The target is a bacterial DUF2147 domain-containing protein.

Target sequence: MHFLIPAFLALALGVTTLTGGAAAASIEGSWAGGGTVRLKDGGVEKVRCRVKYEPGTGKTFVLYANCAHSNGTFQQSGRVVQRSSSQYTGRLYSEQYSVSGDVSIKVSGSRQTVTAVSPKGSATLTLRKQ

Starting antibody Fv, with each chain numbered sequentially: VH: EVQLVQSGAEVKKPGESLKISCKGSGYKFLYDYMGWVRQMPGKGLEWMGIIHIYFSSTRYSPSFQGQVTISADKSITTAYLQWSSLKASDTAMYYCARGIVLENTLQYDLWGQGTLVTVSS VL: DIVMTQTPLSSPVTLGQPASISCRSSQSVLRGGIVNNLSWLQQRPGQPPRLLIYEASNRASGVPDRFSGSGAGTDFTLKISRVEAEDVGVYYCMQTVQHPSTFGGGTKVEIK

Here is the predicted structure of the unmutated complex.
Amino acid sequence: MHFLIPAFLALALGVTTLTGGAAAASIEGSWAGGGTVRLKDGGVEKVRCRVKYEPGTGKTFVLYANCAHSNGTFQQSGRVVQRSSSQYTGRLYSEQYSVSGDVSIKVSGSRQTVTAVSPKGSATLTLRKQ
Amino acid sequence: EVQLVQSGAEVKKPGESLKISCKGSGYKFLYDYMGWVRQMPGKGLEWMGIIHIYFSSTRYSPSFQGQVTISADKSITTAYLQWSSLKASDTAMYYCARGIVLENTLQYDLWGQGTLVTVSS
Amino acid sequence: DIVMTQTPLSSPVTLGQPASISCRSSQSVLRGGIVNNLSWLQQRPGQPPRLLIYEASNRASGVPDRFSGSGAGTDFTLKISRVEAEDVGVYYCMQTVQHPSTFGGGTKVEIK
Repeated sequence: MHFLIPAFLALALGVTTLTGGAAAASIEGSWAGGGTVRLKDGGVEKVRCRVKYEPGTGKTFVLYANCAHSNGTFQQSGRVVQRSSSQYTGRLYSEQYSVSGDVSIKVSGSRQTVTAVSPKGSATLTLRKQ
Repeated sequence: EVQLVQSGAEVKKPGESLKISCKGSGYKFLYDYMGWVRQMPGKGLEWMGIIHIYFSSTRYSPSFQGQVTISADKSITTAYLQWSSLKASDTAMYYCARGIVLENTLQYDLWGQGTLVTVSS
Repeated sequence: DIVMTQTPLSSPVTLGQPASISCRSSQSVLRGGIVNNLSWLQQRPGQPPRLLIYEASNRASGVPDRFSGSGAGTDFTLKISRVEAEDVGVYYCMQTVQHPSTFGGGTKVEIK
């Protein structure tokens, strides 16, 4: 086997390592941070949240959020689907308001930016991995 | 074999306490809600309340607030409905139902077989 | 509370013929401009309720295509295109748009 260089064969087979997305930063786990909620009536409130993501079926993750604002605490749950190595989209259900909204998440290392839009308003949060 | 299995029928006297159970199996119990629904003899369905299993947070219909307690034990995948003091008017069939938010709305897609509670002197 | 009103109270139907059940809510169950928080349940004699239709028109898993739902806002209809013996029972509409969730009074479908 002196005529073939193992190193370049490893480079040719390195395509298999380039197709692996399993090592991408997983959203799974606990995250915390805060942001701003803009209500439809023009009210603006600061919010702080702790968010847990657990794996569901396939590319789906289940999320649980415990949040606080000036008037108390609230809980939300939902499901997001991984759309790329750094992007997740899905729906967030508020039992408090009996309404779902769209959620979009961009993950960059140990940070994520969450944007949520619902009939009641919108929110933008920055969370860090715990 | 996704199912909800409720505890058996109960015959009680007014003033007695009671706790009935609803055990979920074959699915991830923590991901979903559990609701409780009353059906009085020959009558329709009445929503009593709901628990979010992960948060252990509850909401009650105003008609049942303070009359019953909804709870869950996550470790044995079981939800409960409890009275501290039963009345004859509590005689009814009681259903548990799994609440799921799959797309946009909460729906009750899985129901227990029911627990008949009879309260009489 | 949102009041759900069903008609008719009883629907005797010849086997193989269609049935149609109406549900009206006292307030809109539409959210986000497109999503109706309206479900239809079936309760066969001696059995627990079963989810048939969610979000007004989507059939739940395992529900035959002879069941269809339609409507928006406050007015909803459940249709059974050809009633079979196994369709005997009471049908309820239900809203989940606000707490407390509420049911219609039920419509009994029976074979005449």

All structures and binding outcomes here are computed rather than measured.

What's the likely effect of light-chain V97F, at a valine whose backbone hydrogen-bonds to target S98?

Result: Likely no real change, so the starting design remains the current lead. The phenylalanine only grazes S98. Light-chain R31 gains contacts nearby while heavy-chain L30 loses a hydrogen bond, so the changes may cancel out.

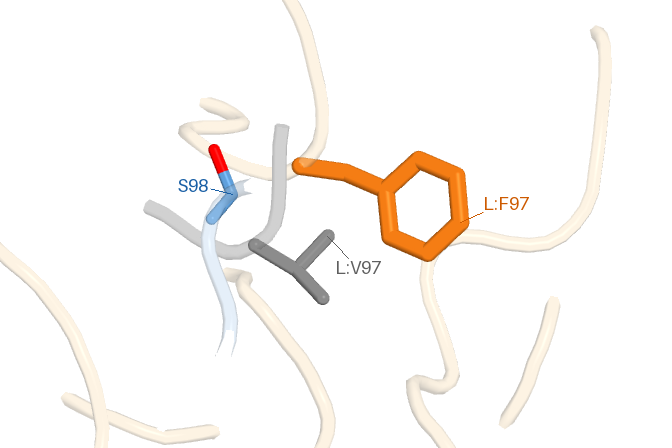
Light-chain V97F beside target S98, with the old side chain in gray, the new one in orange and the target in blue. Here and below, any dashes link polar atoms that lie close in one sampled model; a bond that most other predictions lack is treated as absent in the text.

Is heavy-chain Y33H+Y54L bad news for binding? These tyrosines rest against target Y93 and Y64, respectively.

Result: Yes, predicted binding is far worse. The variant cannot be placed reliably on the target. Lost aromatic packing is a plausible cause, though either mutation could be responsible.

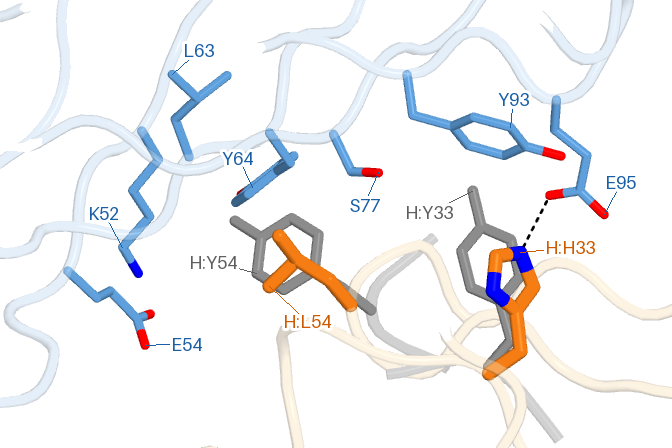
Heavy-chain Y33H+Y54L, with target residues including Y64, Y93 and E95.

Does heavy-chain H52K raise, lower or preserve binding? The histidine lies against target Y64 and hydrogen-bonds to target S77.

Result: It sharply lowers predicted binding, leaving no dependable bound structure. A flexible, charged lysine probably cannot replace a compact ring that both packs and hydrogen-bonds.

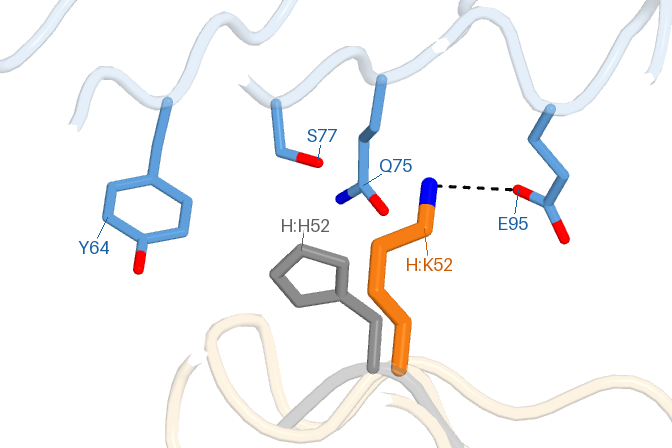
Heavy-chain H52K near target Y64, Q75, S77 and E95.

Would heavy-chain Y31A disrupt binding? This CDR-H1 tyrosine touches target E54, V62 and Y64 and hydrogen-bonds to the backbone of target P55.

Result: No, it enhances predicted binding and becomes the current lead. Alanine gives up the ring's contacts, and its backbone hydrogen-bonds to Y64. The smaller residue may let the loop settle more comfortably: a side chain with many contacts is not necessarily helping.

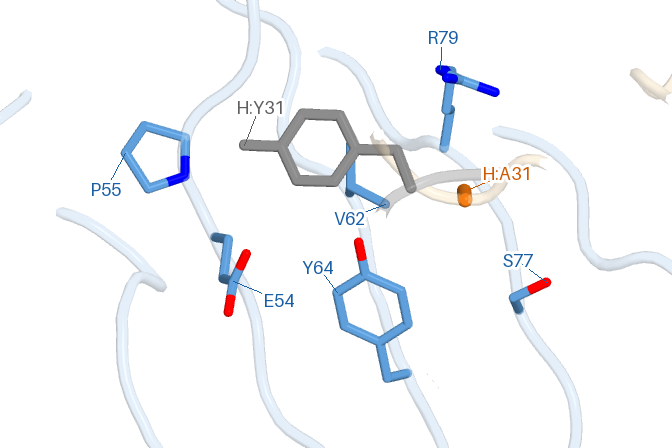
Heavy-chain Y31A, with target residues including E54, P55, V62 and Y64.

Is the heavy-chain N104R variant a stronger binder? This CDR-H3 asparagine hydrogen-bonds to target R91 and, through its backbone, to target S100.

Result: Yes, it is predicted to be stronger, and it is carried forward. Arginine packs against R91 and S100 and forms a salt bridge with target D102, while heavy-chain E103 pairs with R91. These pairings seem to outweigh the cost of bringing another positive charge close to R91.

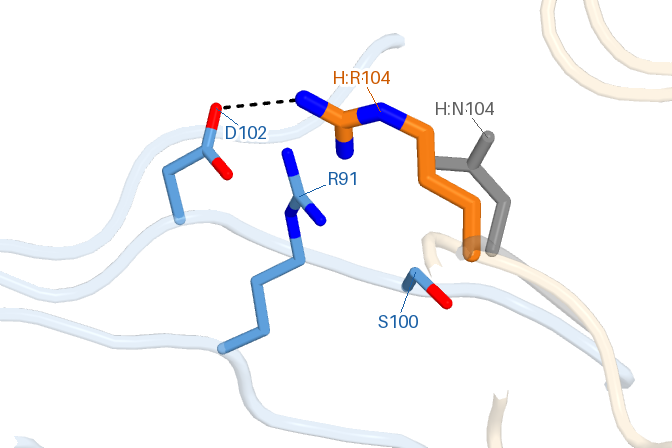
Heavy-chain N104R beside target R91, S100 and D102.

What's the likely effect of heavy-chain Y33F+R104N? It removes the hydroxyl from a ring touching target Y93 and E95, and reverts the arginine paired with target D102.

Result: Likely a loss in binding. Phenylalanine keeps the ring's packing and asparagine recovers its hydrogen bonds, but salt bridges to target D102, R91 and E95 disappear. Given the previous trial, the reversion probably contributes; the effect of Y33F alone is unknown.

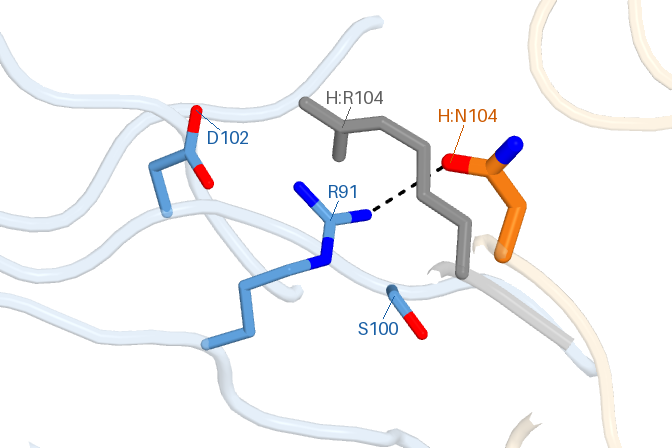
Heavy-chain R104N beside target R91, S100 and D102.

Is heavy-chain I100T bad news, at a CDR-H3 position with no stable target contact?

Result: No, the prediction is neither good nor bad, and the current lead stays. Threonine makes no lasting contact either, which may explain the tolerance.

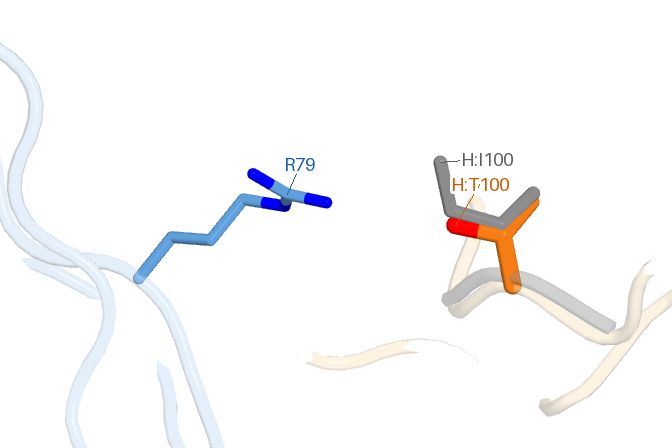
Heavy-chain I100T, shown with target R79.

Does heavy-chain V101W raise, lower or preserve binding? The valine sits against target Y93.

Result: It lowers predicted binding. Tryptophan spreads across target Y93, S94, E95, S98 and V99, but heavy-chain Y33, S57 and E103 lose their respective interactions with target Y93, Q75 and R91. The bulky ring appears to make its contacts at the expense of the wider fit.

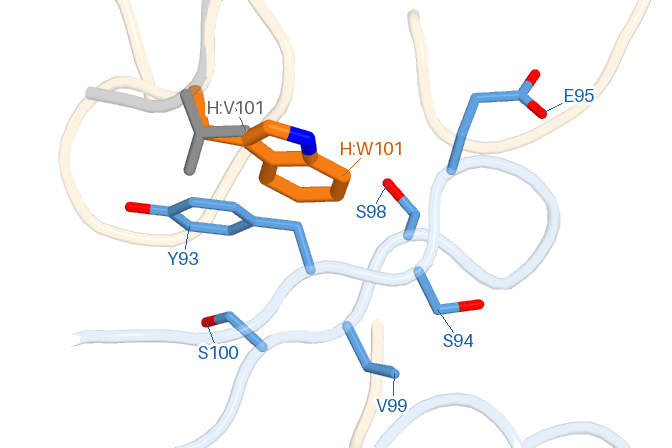
Heavy-chain V101W, with target residues including Y93, E95 and S98.

Would heavy-chain Y54F disrupt binding by removing the hydroxyl from a ring that leans on target Y64?

Result: No, predicted binding looks undisturbed, and the current lead keeps its tyrosine. Phenylalanine still meets Y64 and also touches target K52, while contacts around target E95 reshuffle. The hydroxyl therefore seems dispensable.

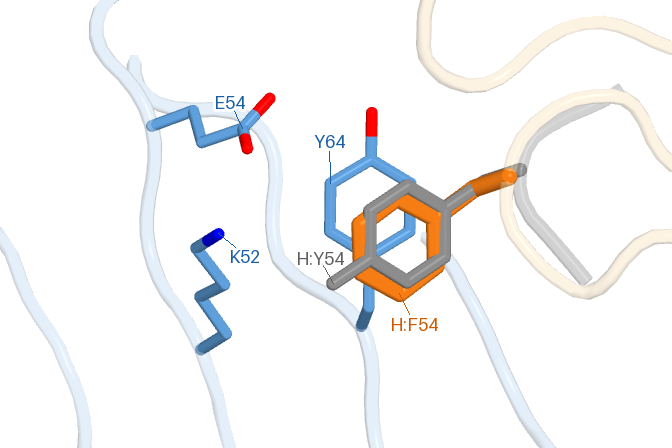
Heavy-chain Y54F near target K52, E54 and Y64.

Is the heavy-chain Y54I+F55T variant a stronger binder? Both original CDR-H2 rings contact target Y64, and F55 also reaches target Q75.

Result: No, it is predicted to be far weaker, with no trustworthy bound arrangement. Short, branched side chains probably cannot supply the broad surface of the rings, although this trial does not separate the two positions.

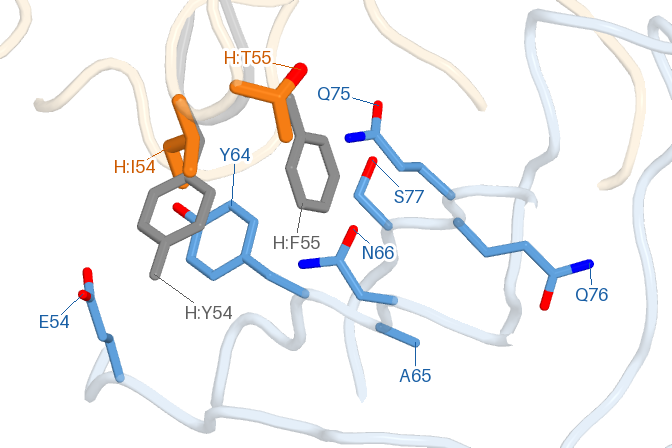
Heavy-chain Y54I+F55T laid onto the current lead's pose, near target Y64, N66 and Q75.

What's the likely effect of light-chain N37F+S101Y? Neither original residue touches the target consistently.

Result: Likely a gain in binding, and both mutations join the current lead. F37 settles against target Y93 and S98, while Y101 hydrogen-bonds to target E95. Heavy-chain I50 also meets E95, though some other heavy-chain contacts drop away. The larger side chains plausibly bridge gaps at the interface, but neither can take sole credit.

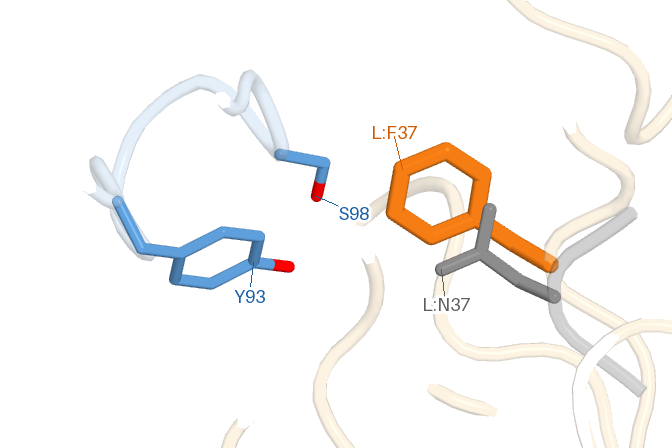
Light-chain N37F beside target Y93 and S98.

Is heavy-chain Y54E+F55K bad news? It puts charged residues in place of the rings covering target Y64 and Q75.

Result: Yes, predicted binding falls steeply, and the binder's placement becomes uncertain. Charged side chains are costly to bury, and together with Y54I+F55T, this suggests that the patch prefers aromatic partners.

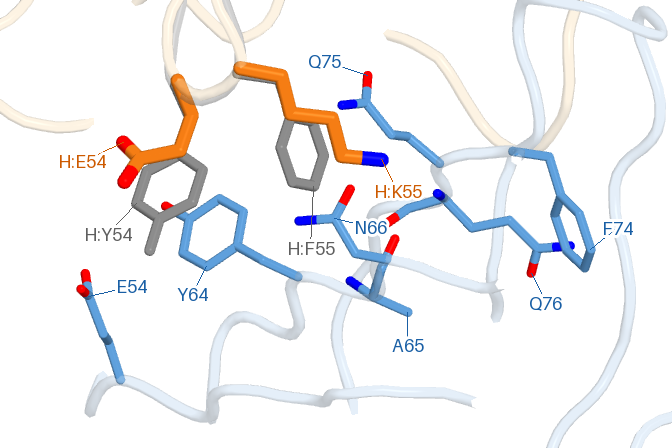
Heavy-chain Y54E+F55K laid onto the current lead's pose, near target E54, Y64 and Q75.

Does heavy-chain R59K+R104L raise, lower or preserve binding? R59 only brushes target E95 and Q96, while R104 lies along target R91 and pairs with target D102.

Result: It greatly lowers predicted binding. K59 still skims E95, and L104 makes a backbone hydrogen bond to target S100 but cannot form a salt bridge. Light-chain T96 also loses its hydrogen bond to target S98. The missing D102 pairing is a reasonable suspect, though R59K may contribute.

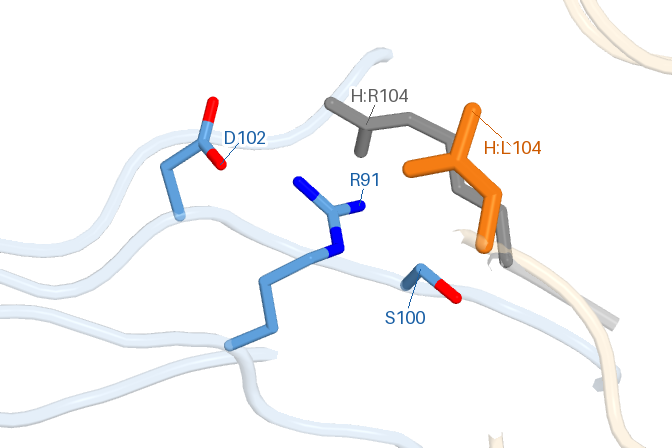
Heavy-chain R104L beside target R91, S100 and D102.

Would light-chain F37W disrupt binding by enlarging the ring that rests on target Y93 and S98?

Result: Yes, predicted binding weakens. Tryptophan touches the same residues, and heavy-chain Y27 and K28 gain contacts, but light-chain T96 loses its backbone hydrogen bond to S98. Crowding is possible, though the contacts do not clearly explain the loss.

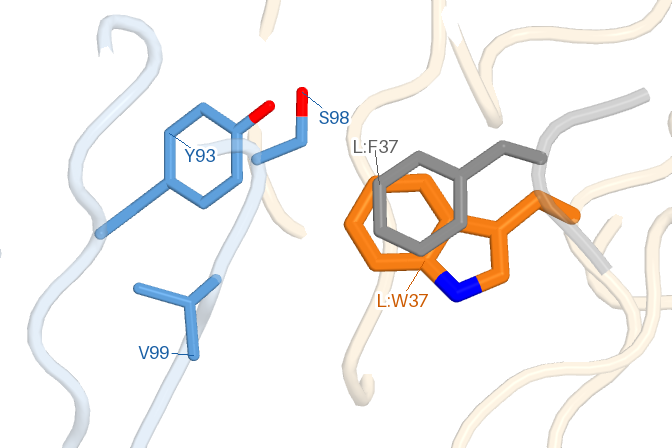
Light-chain F37W near target Y93, S98 and V99.

Is the heavy-chain L30T+I100T variant a stronger binder? L30 makes only glancing contact with target Y64, and I100 has no regular partner on the target.

Result: Yes, it is predicted to be stronger and becomes the current lead. T30 hydrogen-bonds to Y64 through both backbone and side chain, and heavy-chain K28 now lies against target E54 and V62. T100 still makes no stable contact, and I100T alone was neutral earlier, so L30T probably supplies the gain.

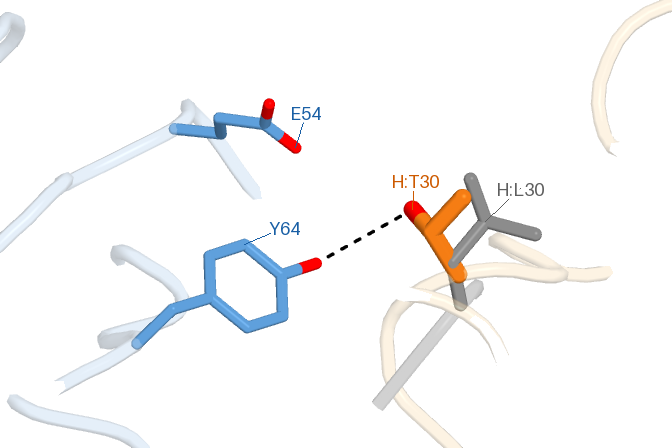
Heavy-chain L30T beside target E54 and Y64.

What's the likely effect of heavy-chain T105I, at a threonine that just grazes target Y93?

Result: Likely no real change, so the threonine stays. Isoleucine packs more fully against Y93, but losses elsewhere, including the salt bridge between heavy-chain E103 and target R91, may offset that.

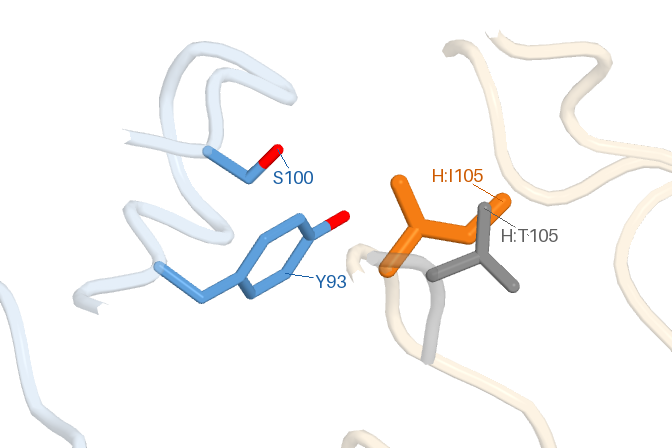
Heavy-chain T105I beside target Y93 and S100.

The best design overall carries heavy-chain L30T+Y31A+I100T+N104R and light-chain N37F+S101Y. It is predicted to bind far better than the starting design, with a confidently modelled interface.

Its sequence: VH: EVQLVQSGAEVKKPGESLKISCKGSGYKFTADYMGWVRQMPGKGLEWMGIIHIYFSSTRYSPSFQGQVTISADKSITTAYLQWSSLKASDTAMYYCARGTVLERTLQYDLWGQGTLVTVSS VL: DIVMTQTPLSSPVTLGQPASISCRSSQSVLRGGIVNFLSWLQQRPGQPPRLLIYEASNRASGVPDRFSGSGAGTDFTLKISRVEAEDVGVYYCMQTVQHPYTFGGGTKVEIK

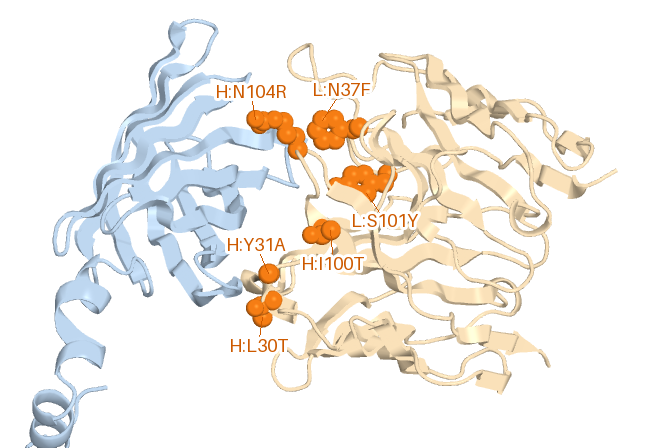
The final complex, with the target in pale blue, the binder in pale orange and side chains that differ from the start as orange spheres.

So what does this target want from a binder? Around target Y64, the predictions favor rings in CDR-H2: histidine at heavy-chain 52, which also hydrogen-bonds to target S77, tyrosine or phenylalanine at heavy-chain 54, and phenylalanine at heavy-chain 55. In neighboring CDR-H1 they favor smaller residues, a hydrogen-bonding threonine at heavy-chain 30 and alanine at 31.

Around target Y93, E95 and S98, they favor hydrophobic side chains sized to fit, valine at heavy-chain 101 and phenylalanine at light-chain 37, alongside a hydrogen-bonding tyrosine at light-chain 101. At target D102 and R91, they favor complementary charges from heavy-chain R104 and E103. Heavy-chain K28 and D32 add modelled salt bridges to target E54 and R79, though neither binder position is varied here.

The predictions argue against removing the heavy-chain 54 and 55 rings together, placing lysine at heavy-chain 52, giving up heavy-chain R104, or putting tryptophan at heavy-chain 101 or light-chain 37.